A binder to this site on a bacterial CENP-V/GFA domain-containing protein has to cover aromatic and aliphatic side chains while satisfying the charged and polar groups that lie among them. Burying the first kind is generally favourable, whereas burying the second without a partner is costly. The binder here is a nanobody, with residues numbered sequentially along each chain rather than by an antibody scheme. All structures and binding outcomes come from computational prediction, and none is measured in an assay.

The target sequence is: MIDKDNNQGQCSCGEIQYELTESPMFVHCCHCTWCQKETGSAFAINALIEAANIQLVKGYPEIIQTPTNSGAGQDIIRCPSCKTALWSNYGAAKKAVCFVRVGTLNNPSCCPPDIHIFTSTKQSWVPLDNSVPVMTEYYQRSKFWPDESIARYKHAINAELERNNE

The starting nanobody, and first parent sequence, is: QVQLVESGGGLVQAEGSLRLSCLVSGDSIEDYVMGWYRQAPGKQREFVARINFSDDTSYADSVRGRFTISKDNSKKTLYLQMGSLQPEDTAVYYCRLYGLFDYWGQGTQVTVSS

The first candidate changes arginine 50 to serine in CDR2 and tyrosine 103 to lysine in CDR3. The arginine lies against target Leu161 and Glu166, hydrogen bonding to the latter's backbone, while the tyrosine has no lasting contact. It would seem that these mutations leave predicted affinity lower. The model cannot place the binder reliably. Losing the arginine's reach may be responsible, but the two mutations are not separated.

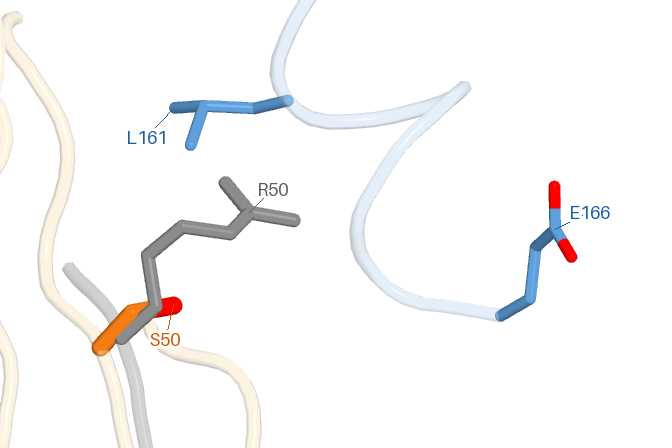
Arginine 50 to serine beside target Leu161 and Glu166, with the old side chain gray, the new one orange and target residues blue. Here and below, any dashes link polar atoms that lie close in one sampled model; the discussion ignores those that don't recur across predictions.

In CDR3, leucine 100 to lysine comes with aspartate 102 to tyrosine. The leucine nestles among target Leu48, Val97, Phe99, Arg141, Trp145 and Tyr153, and the aspartate grazes Ala72, Gly91 and Lys94. The computed outcome for engagement of the target is a large loss. No dependable pose emerges, plausibly because a positive charge suits neither a greasy pocket nor the arginine beside it.

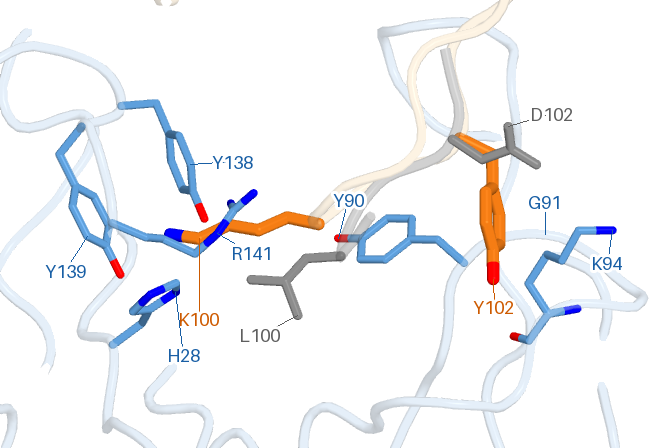
Leucine 100 to lysine and aspartate 102 to tyrosine, overlaid on the parent's pose near target Tyr90, Lys94 and Arg141.

Next come glutamate 30 to phenylalanine in CDR1 and glycine 99 to glutamate in CDR3. The original glutamate brushes target Gln140, and the glycine Tyr153 and Ile157. Introducing the pair is expected to lower binding. Binder Glu99 forms a salt bridge with target Arg141 and a hydrogen bond to Tyr153, but the nanobody shifts, and its Asp31, Tyr98 and Leu100 each give up an interaction. The new bonds may not repay that disruption.

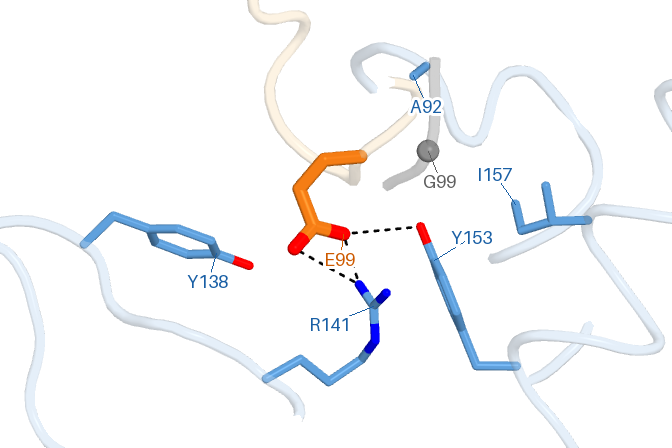
Glycine 99 to glutamate among target Arg141, Tyr153 and Ile157.

Another candidate combines tyrosine 32 to phenylalanine, at a CDR1 position that skims target Arg141, with glycine 99 to leucine, beside target Tyr153 and Ile157. With these mutations, modelled affinity drops sharply. The binder's placement becomes uncertain, perhaps because leucine crowds a spot where glycine lets the loop approach closely.

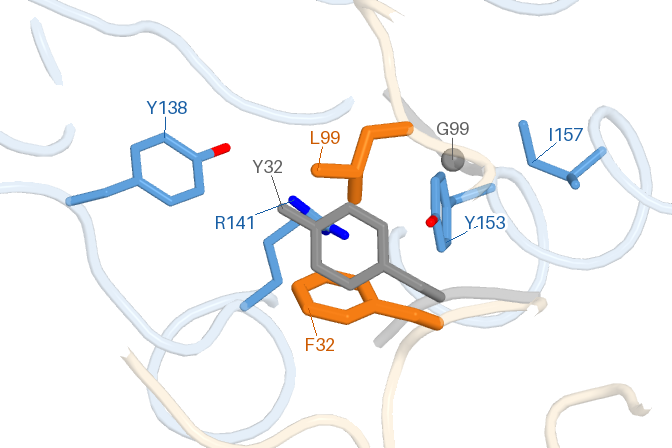
Glycine 99 to leucine and tyrosine 32 to phenylalanine, overlaid on the parent's pose near target Arg141, Tyr153 and Ile157.

Glycine 99 to aspartate and leucine 100 to phenylalanine alter that same glycine and its pocket-filling neighbour. Bearing both, the nanobody is predicted to bind with about unchanged strength. The aspartate pairs with target Arg141 and bonds backbone to backbone with Ala92, while the phenylalanine keeps most of the pocket contacts. Binder Asp31 loses its hydrogen bonds to target Ser142, so gains and losses may cancel. The parent sequence stands.

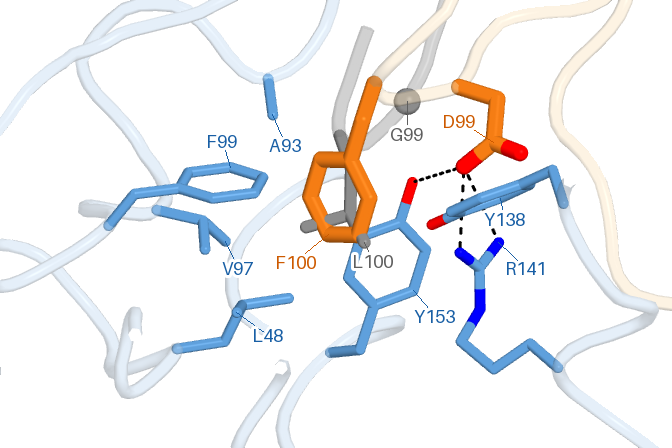
Leucine 100 to phenylalanine and glycine 99 to aspartate with target Val97, Phe99, Arg141 and Tyr153.

Further along CDR3, phenylalanine 101 to tryptophan accompanies aspartate 102 to glutamate. The phenylalanine rests on target Tyr90, Phe99 and Tyr138, and the aspartate lies near Lys94. For this candidate, the computed strength of binding roughly persists, and neither mutation is kept. Tryptophan retains target Tyr90 and Phe99, and glutamate meets Ala92, suggesting that extra size with similar chemistry adds little.

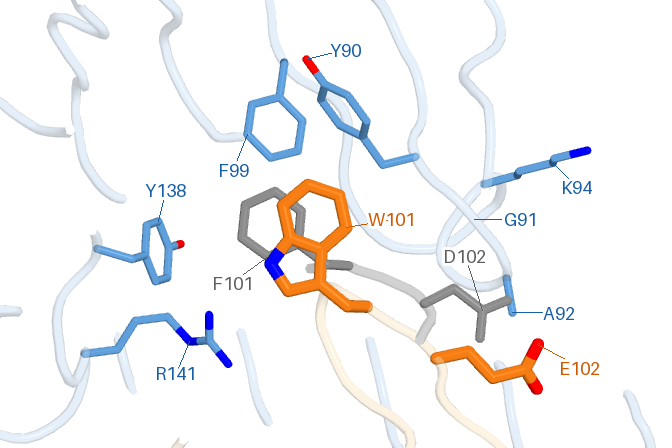
Phenylalanine 101 to tryptophan and aspartate 102 to glutamate with target Tyr90, Ala92 and Phe99.

Arginine 96 to glutamine, also in CDR3, is paired with phenylalanine 101 to methionine at that aromatic patch. The arginine makes a salt bridge with target Glu166 but sits near the like charge of Lys94. Predicted affinity would seem to remain about where it is, so the parent sequence stays. Glutamine finds no steady partner, and methionine touches only target Tyr138. Relief from repulsion may offset the lost contacts.

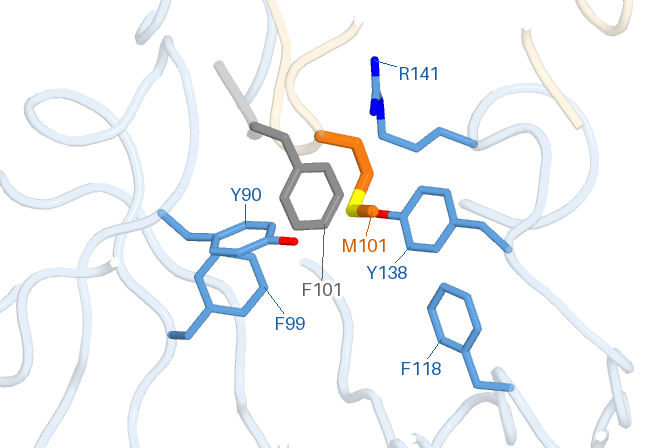
Phenylalanine 101 to methionine near target Tyr90, Phe99 and Tyr138.

Arginine 96 to glutamate reverses the charge near target Lys94 and Glu166, while leucine 100 to isoleucine reshapes the side chain in the hydrophobic pocket. The predicted outcome for engagement is an improvement, and this becomes the parent sequence. Isoleucine contacts target Tyr90, Val97, Phe99, Arg141 and Tyr153. The glutamate has no steady partner and bonds to target Glu166 disappear, but binder Tyr98 gains hydrogen bonds to target Glu160 and Asn164, and the backbone of binder Gly99 gains one to target Lys94. Reduced repulsion, the new branching or both may seat the loop better.

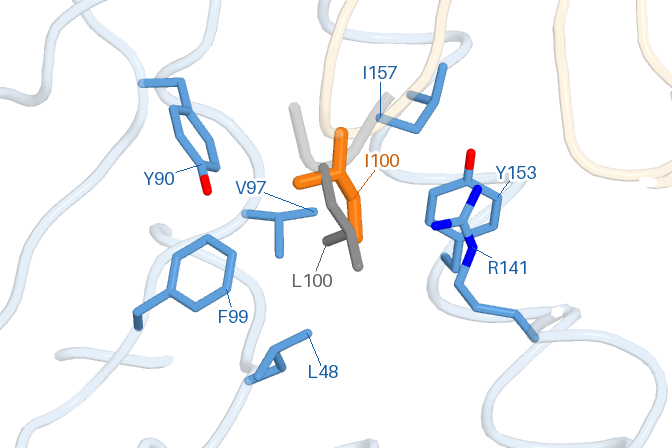
Leucine 100 to isoleucine among target Tyr90, Val97, Phe99 and Tyr153.

The following candidate carries serine 54 to aspartate in CDR2 and phenylalanine 101 to isoleucine. The serine has no stable contact, and the phenylalanine now leans only on target Tyr90. With this pair, affinity is expected to increase, and both mutations are carried forward. Isoleucine keeps the same partner and aspartate acquires none, so the contacts do not explain the gain.

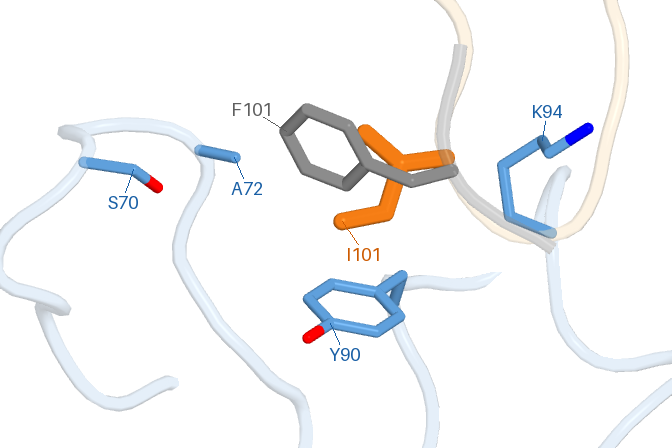
Phenylalanine 101 to isoleucine beside target Tyr90 and Lys94.

Glutamate 96 to arginine and isoleucine 101 to phenylalanine restore two starting residues, replacing one without a steady partner and one against target Tyr90. Bearing these, the nanobody binds less strongly in the model. The ring regains target Phe99 and Tyr138, yet the hydrogen bonds from binder Tyr98 and Gly99 vanish. This fits the idea that arginine at 96 hinders the loop's seating.

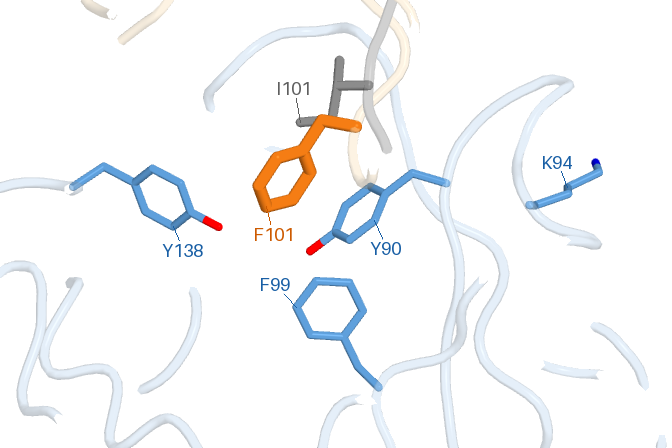
Isoleucine 101 to phenylalanine with target Tyr90, Phe99 and Tyr138.

In CDR2, asparagine 52 to arginine joins phenylalanine 53 to tyrosine. The asparagine hydrogen bonds to target Asn158, and the ring covers Tyr153, Lys154, Ile157 and Asn158 on the same helix. For this candidate, predicted binding strength shrinks. Arginine reaches target Glu162 for a salt bridge, but the pose moves and CDR1 loses contacts with target Gln140, Arg141 and Tyr153. The longer side chain may draw the nanobody out of position.

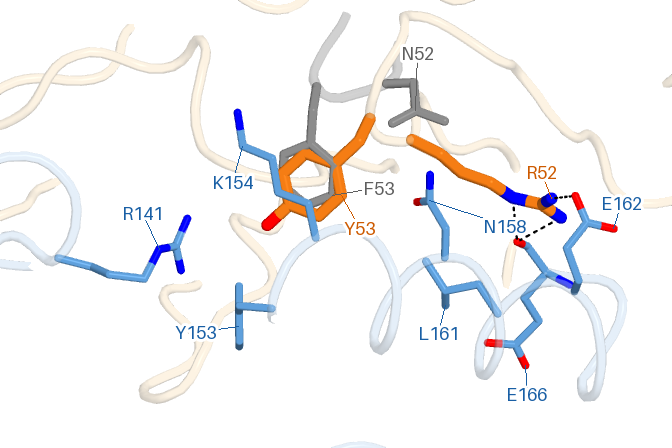
Phenylalanine 53 to tyrosine and asparagine 52 to arginine along target Lys154, Asn158 and Glu162.

Aspartate 31 to glutamate in CDR1 is tried with isoleucine 100 to leucine in the pocket. The aspartate hydrogen bonds, through side chain and backbone, with target Arg141, Ser142 and Tyr153. Introducing both is predicted to lower binding greatly. Glutamate makes a salt bridge with target Arg141 but loses Tyr153, and leucine trades target Tyr90 and Arg141 for Leu48 and Trp145. The pose shifts, suggesting that length or branching matters even when chemistry is conserved.

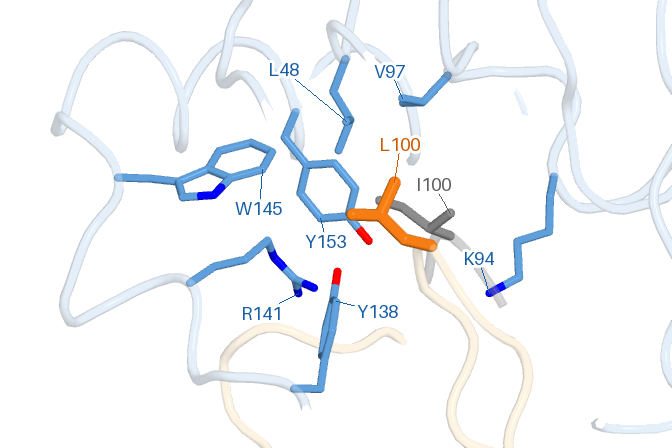
Isoleucine 100 to leucine among target Leu48, Val97, Trp145 and Tyr153.

Serine 28 to lysine in CDR1 comes with aspartate 102 to tyrosine. In this parent sequence the serine hydrogen bonds to target Gln140, and the aspartate forms a salt bridge with Lys94. With these mutations, computed affinity decreases steeply. The new lysine merely grazes target Ser142, tyrosine lies against Gly91 and Lys94, and the binder moves, loosening its Asp31. Losing either polar anchor could account for this.

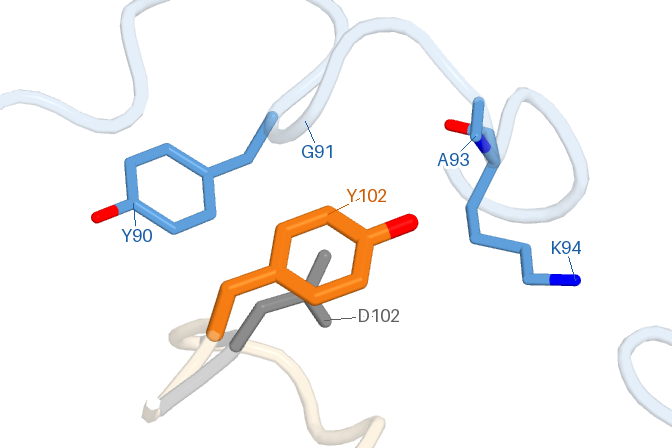
Aspartate 102 to tyrosine near target Gly91 and Lys94, with the parent overlaid on the new pose.

Isoleucine 101 to valine and aspartate 102 to serine shorten the side chains facing target Tyr90 and Lys94, respectively. Bearing them, the nanobody is expected to bind less strongly. Both partners remain, but the salt bridge becomes an ordinary hydrogen bond, which suggests that the target lysine prefers an acid.

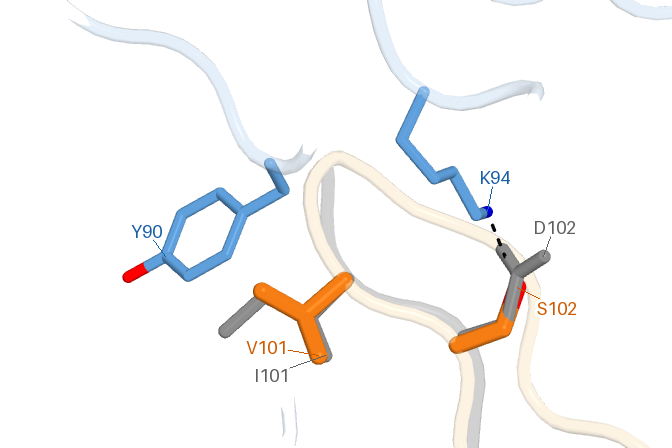
Isoleucine 101 to valine and aspartate 102 to serine beside target Tyr90 and Lys94.

Methionine 34 to leucine in CDR1 and aspartate 56 to arginine in CDR2 replace residues with no consistent target contact. For this candidate, the modelled strength of binding grows, and it becomes the parent sequence. Leucine still has no partner and arginine only brushes target Asn158, leaving the gain without a clear explanation at the interface.

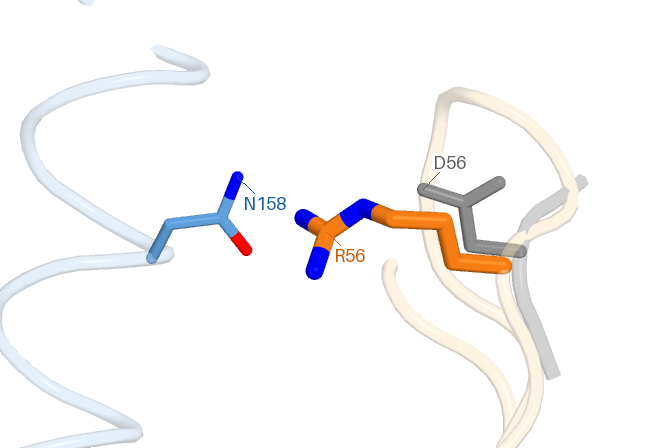
Aspartate 56 to arginine near target Asn158.

Glycine 99 to phenylalanine is combined with isoleucine 101 to valine. The glycine's backbone bonds to target Lys94, and the isoleucine rests on Tyr90. It would seem that the pair leaves predicted affinity far lower. In a displaced pose, the ring meets target Tyr153 and valine moves to Tyr138, while binder Asp31 loses hydrogen bonds. As with leucine, bulk at position 99 is a likely cause.

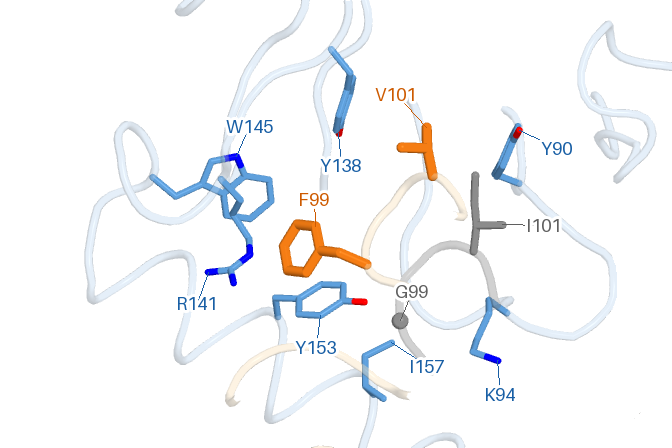
Glycine 99 to phenylalanine and isoleucine 101 to valine with target Tyr90, Lys94, Tyr138 and Tyr153.

Glutamate 30 to tyrosine accompanies tyrosine 98 to valine in CDR3. The glutamate skims target Ser142, while the original tyrosine lies across Lys94, Ile157, Glu160 and Leu161 and hydrogen bonds to Glu160 and Asn164. The computed outcome for engagement is a large loss. The model settles on no trustworthy pose, probably because valine offers neither the ring's reach nor its hydroxyl.

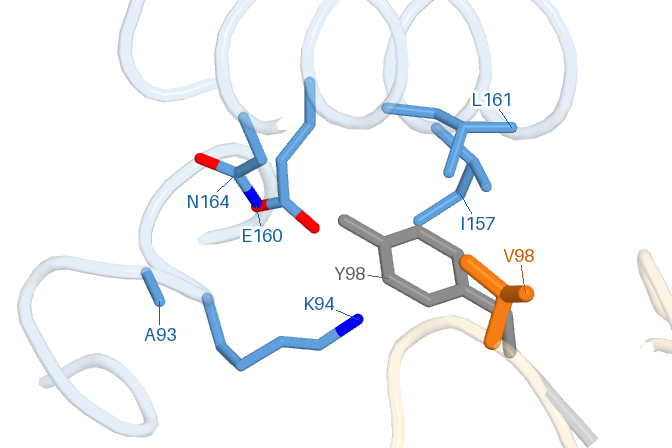
Tyrosine 98 to valine, overlaid on the parent's pose near target Lys94, Glu160 and Asn164.

Aspartate 27 to serine, at a CDR1 position lightly touching target Tyr139 and Gln140, is paired with tyrosine 98 to isoleucine, which replaces the same ring against the target helix. Introducing them is expected to lower binding severely. Serine has no lasting contact, and isoleucine only grazes target Lys94 and Tyr153. Hydrophobicity alone appears insufficient at position 98.

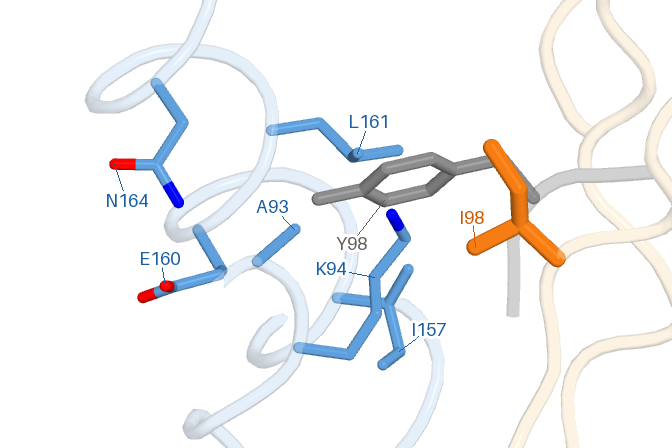
Tyrosine 98 to isoleucine with target Lys94, Ile157, Glu160 and Asn164.

The best design, predicted to bind far better than the start, carries methionine 34 to leucine, serine 54 to aspartate, aspartate 56 to arginine, arginine 96 to glutamate, leucine 100 to isoleucine and phenylalanine 101 to isoleucine. Its interface is modelled with confidence.

Its sequence is: QVQLVESGGGLVQAEGSLRLSCLVSGDSIEDYVLGWYRQAPGKQREFVARINFDDRTSYADSVRGRFTISKDNSKKTLYLQMGSLQPEDTAVYYCELYGIIDYWGQGTQVTVSS

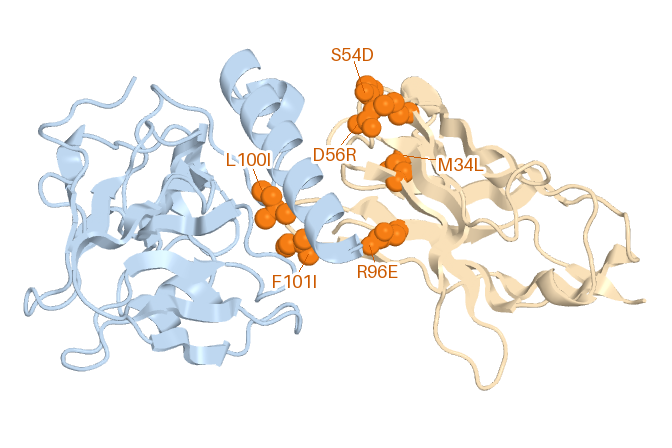
The whole final complex, with the target pale blue, the binder pale orange and side chains that differ from the start as orange spheres.

The predictions favour a CDR3 with tyrosine at 98 to reach target Glu160 and Asn164, glycine at 99, isoleucine at 100 for the hydrophobic pocket, isoleucine at 101 against target Tyr90, and an acid at 102 for target Lys94. Binder Ser28 and Asp31 supply short polar side chains for target Gln140 to Ser142, while binder Val33, Arg50, Asn52 and Phe53 line the target helix from Tyr153 to Leu161. They disfavour arginine at 96, branched aliphatics at 98, lysine at 100 and bulk at 99, although aspartate is tolerated there in one pairing. New salt bridges that move the pose bring no predicted benefit. Because every mutation is tested with a partner, each single-position preference remains an inference.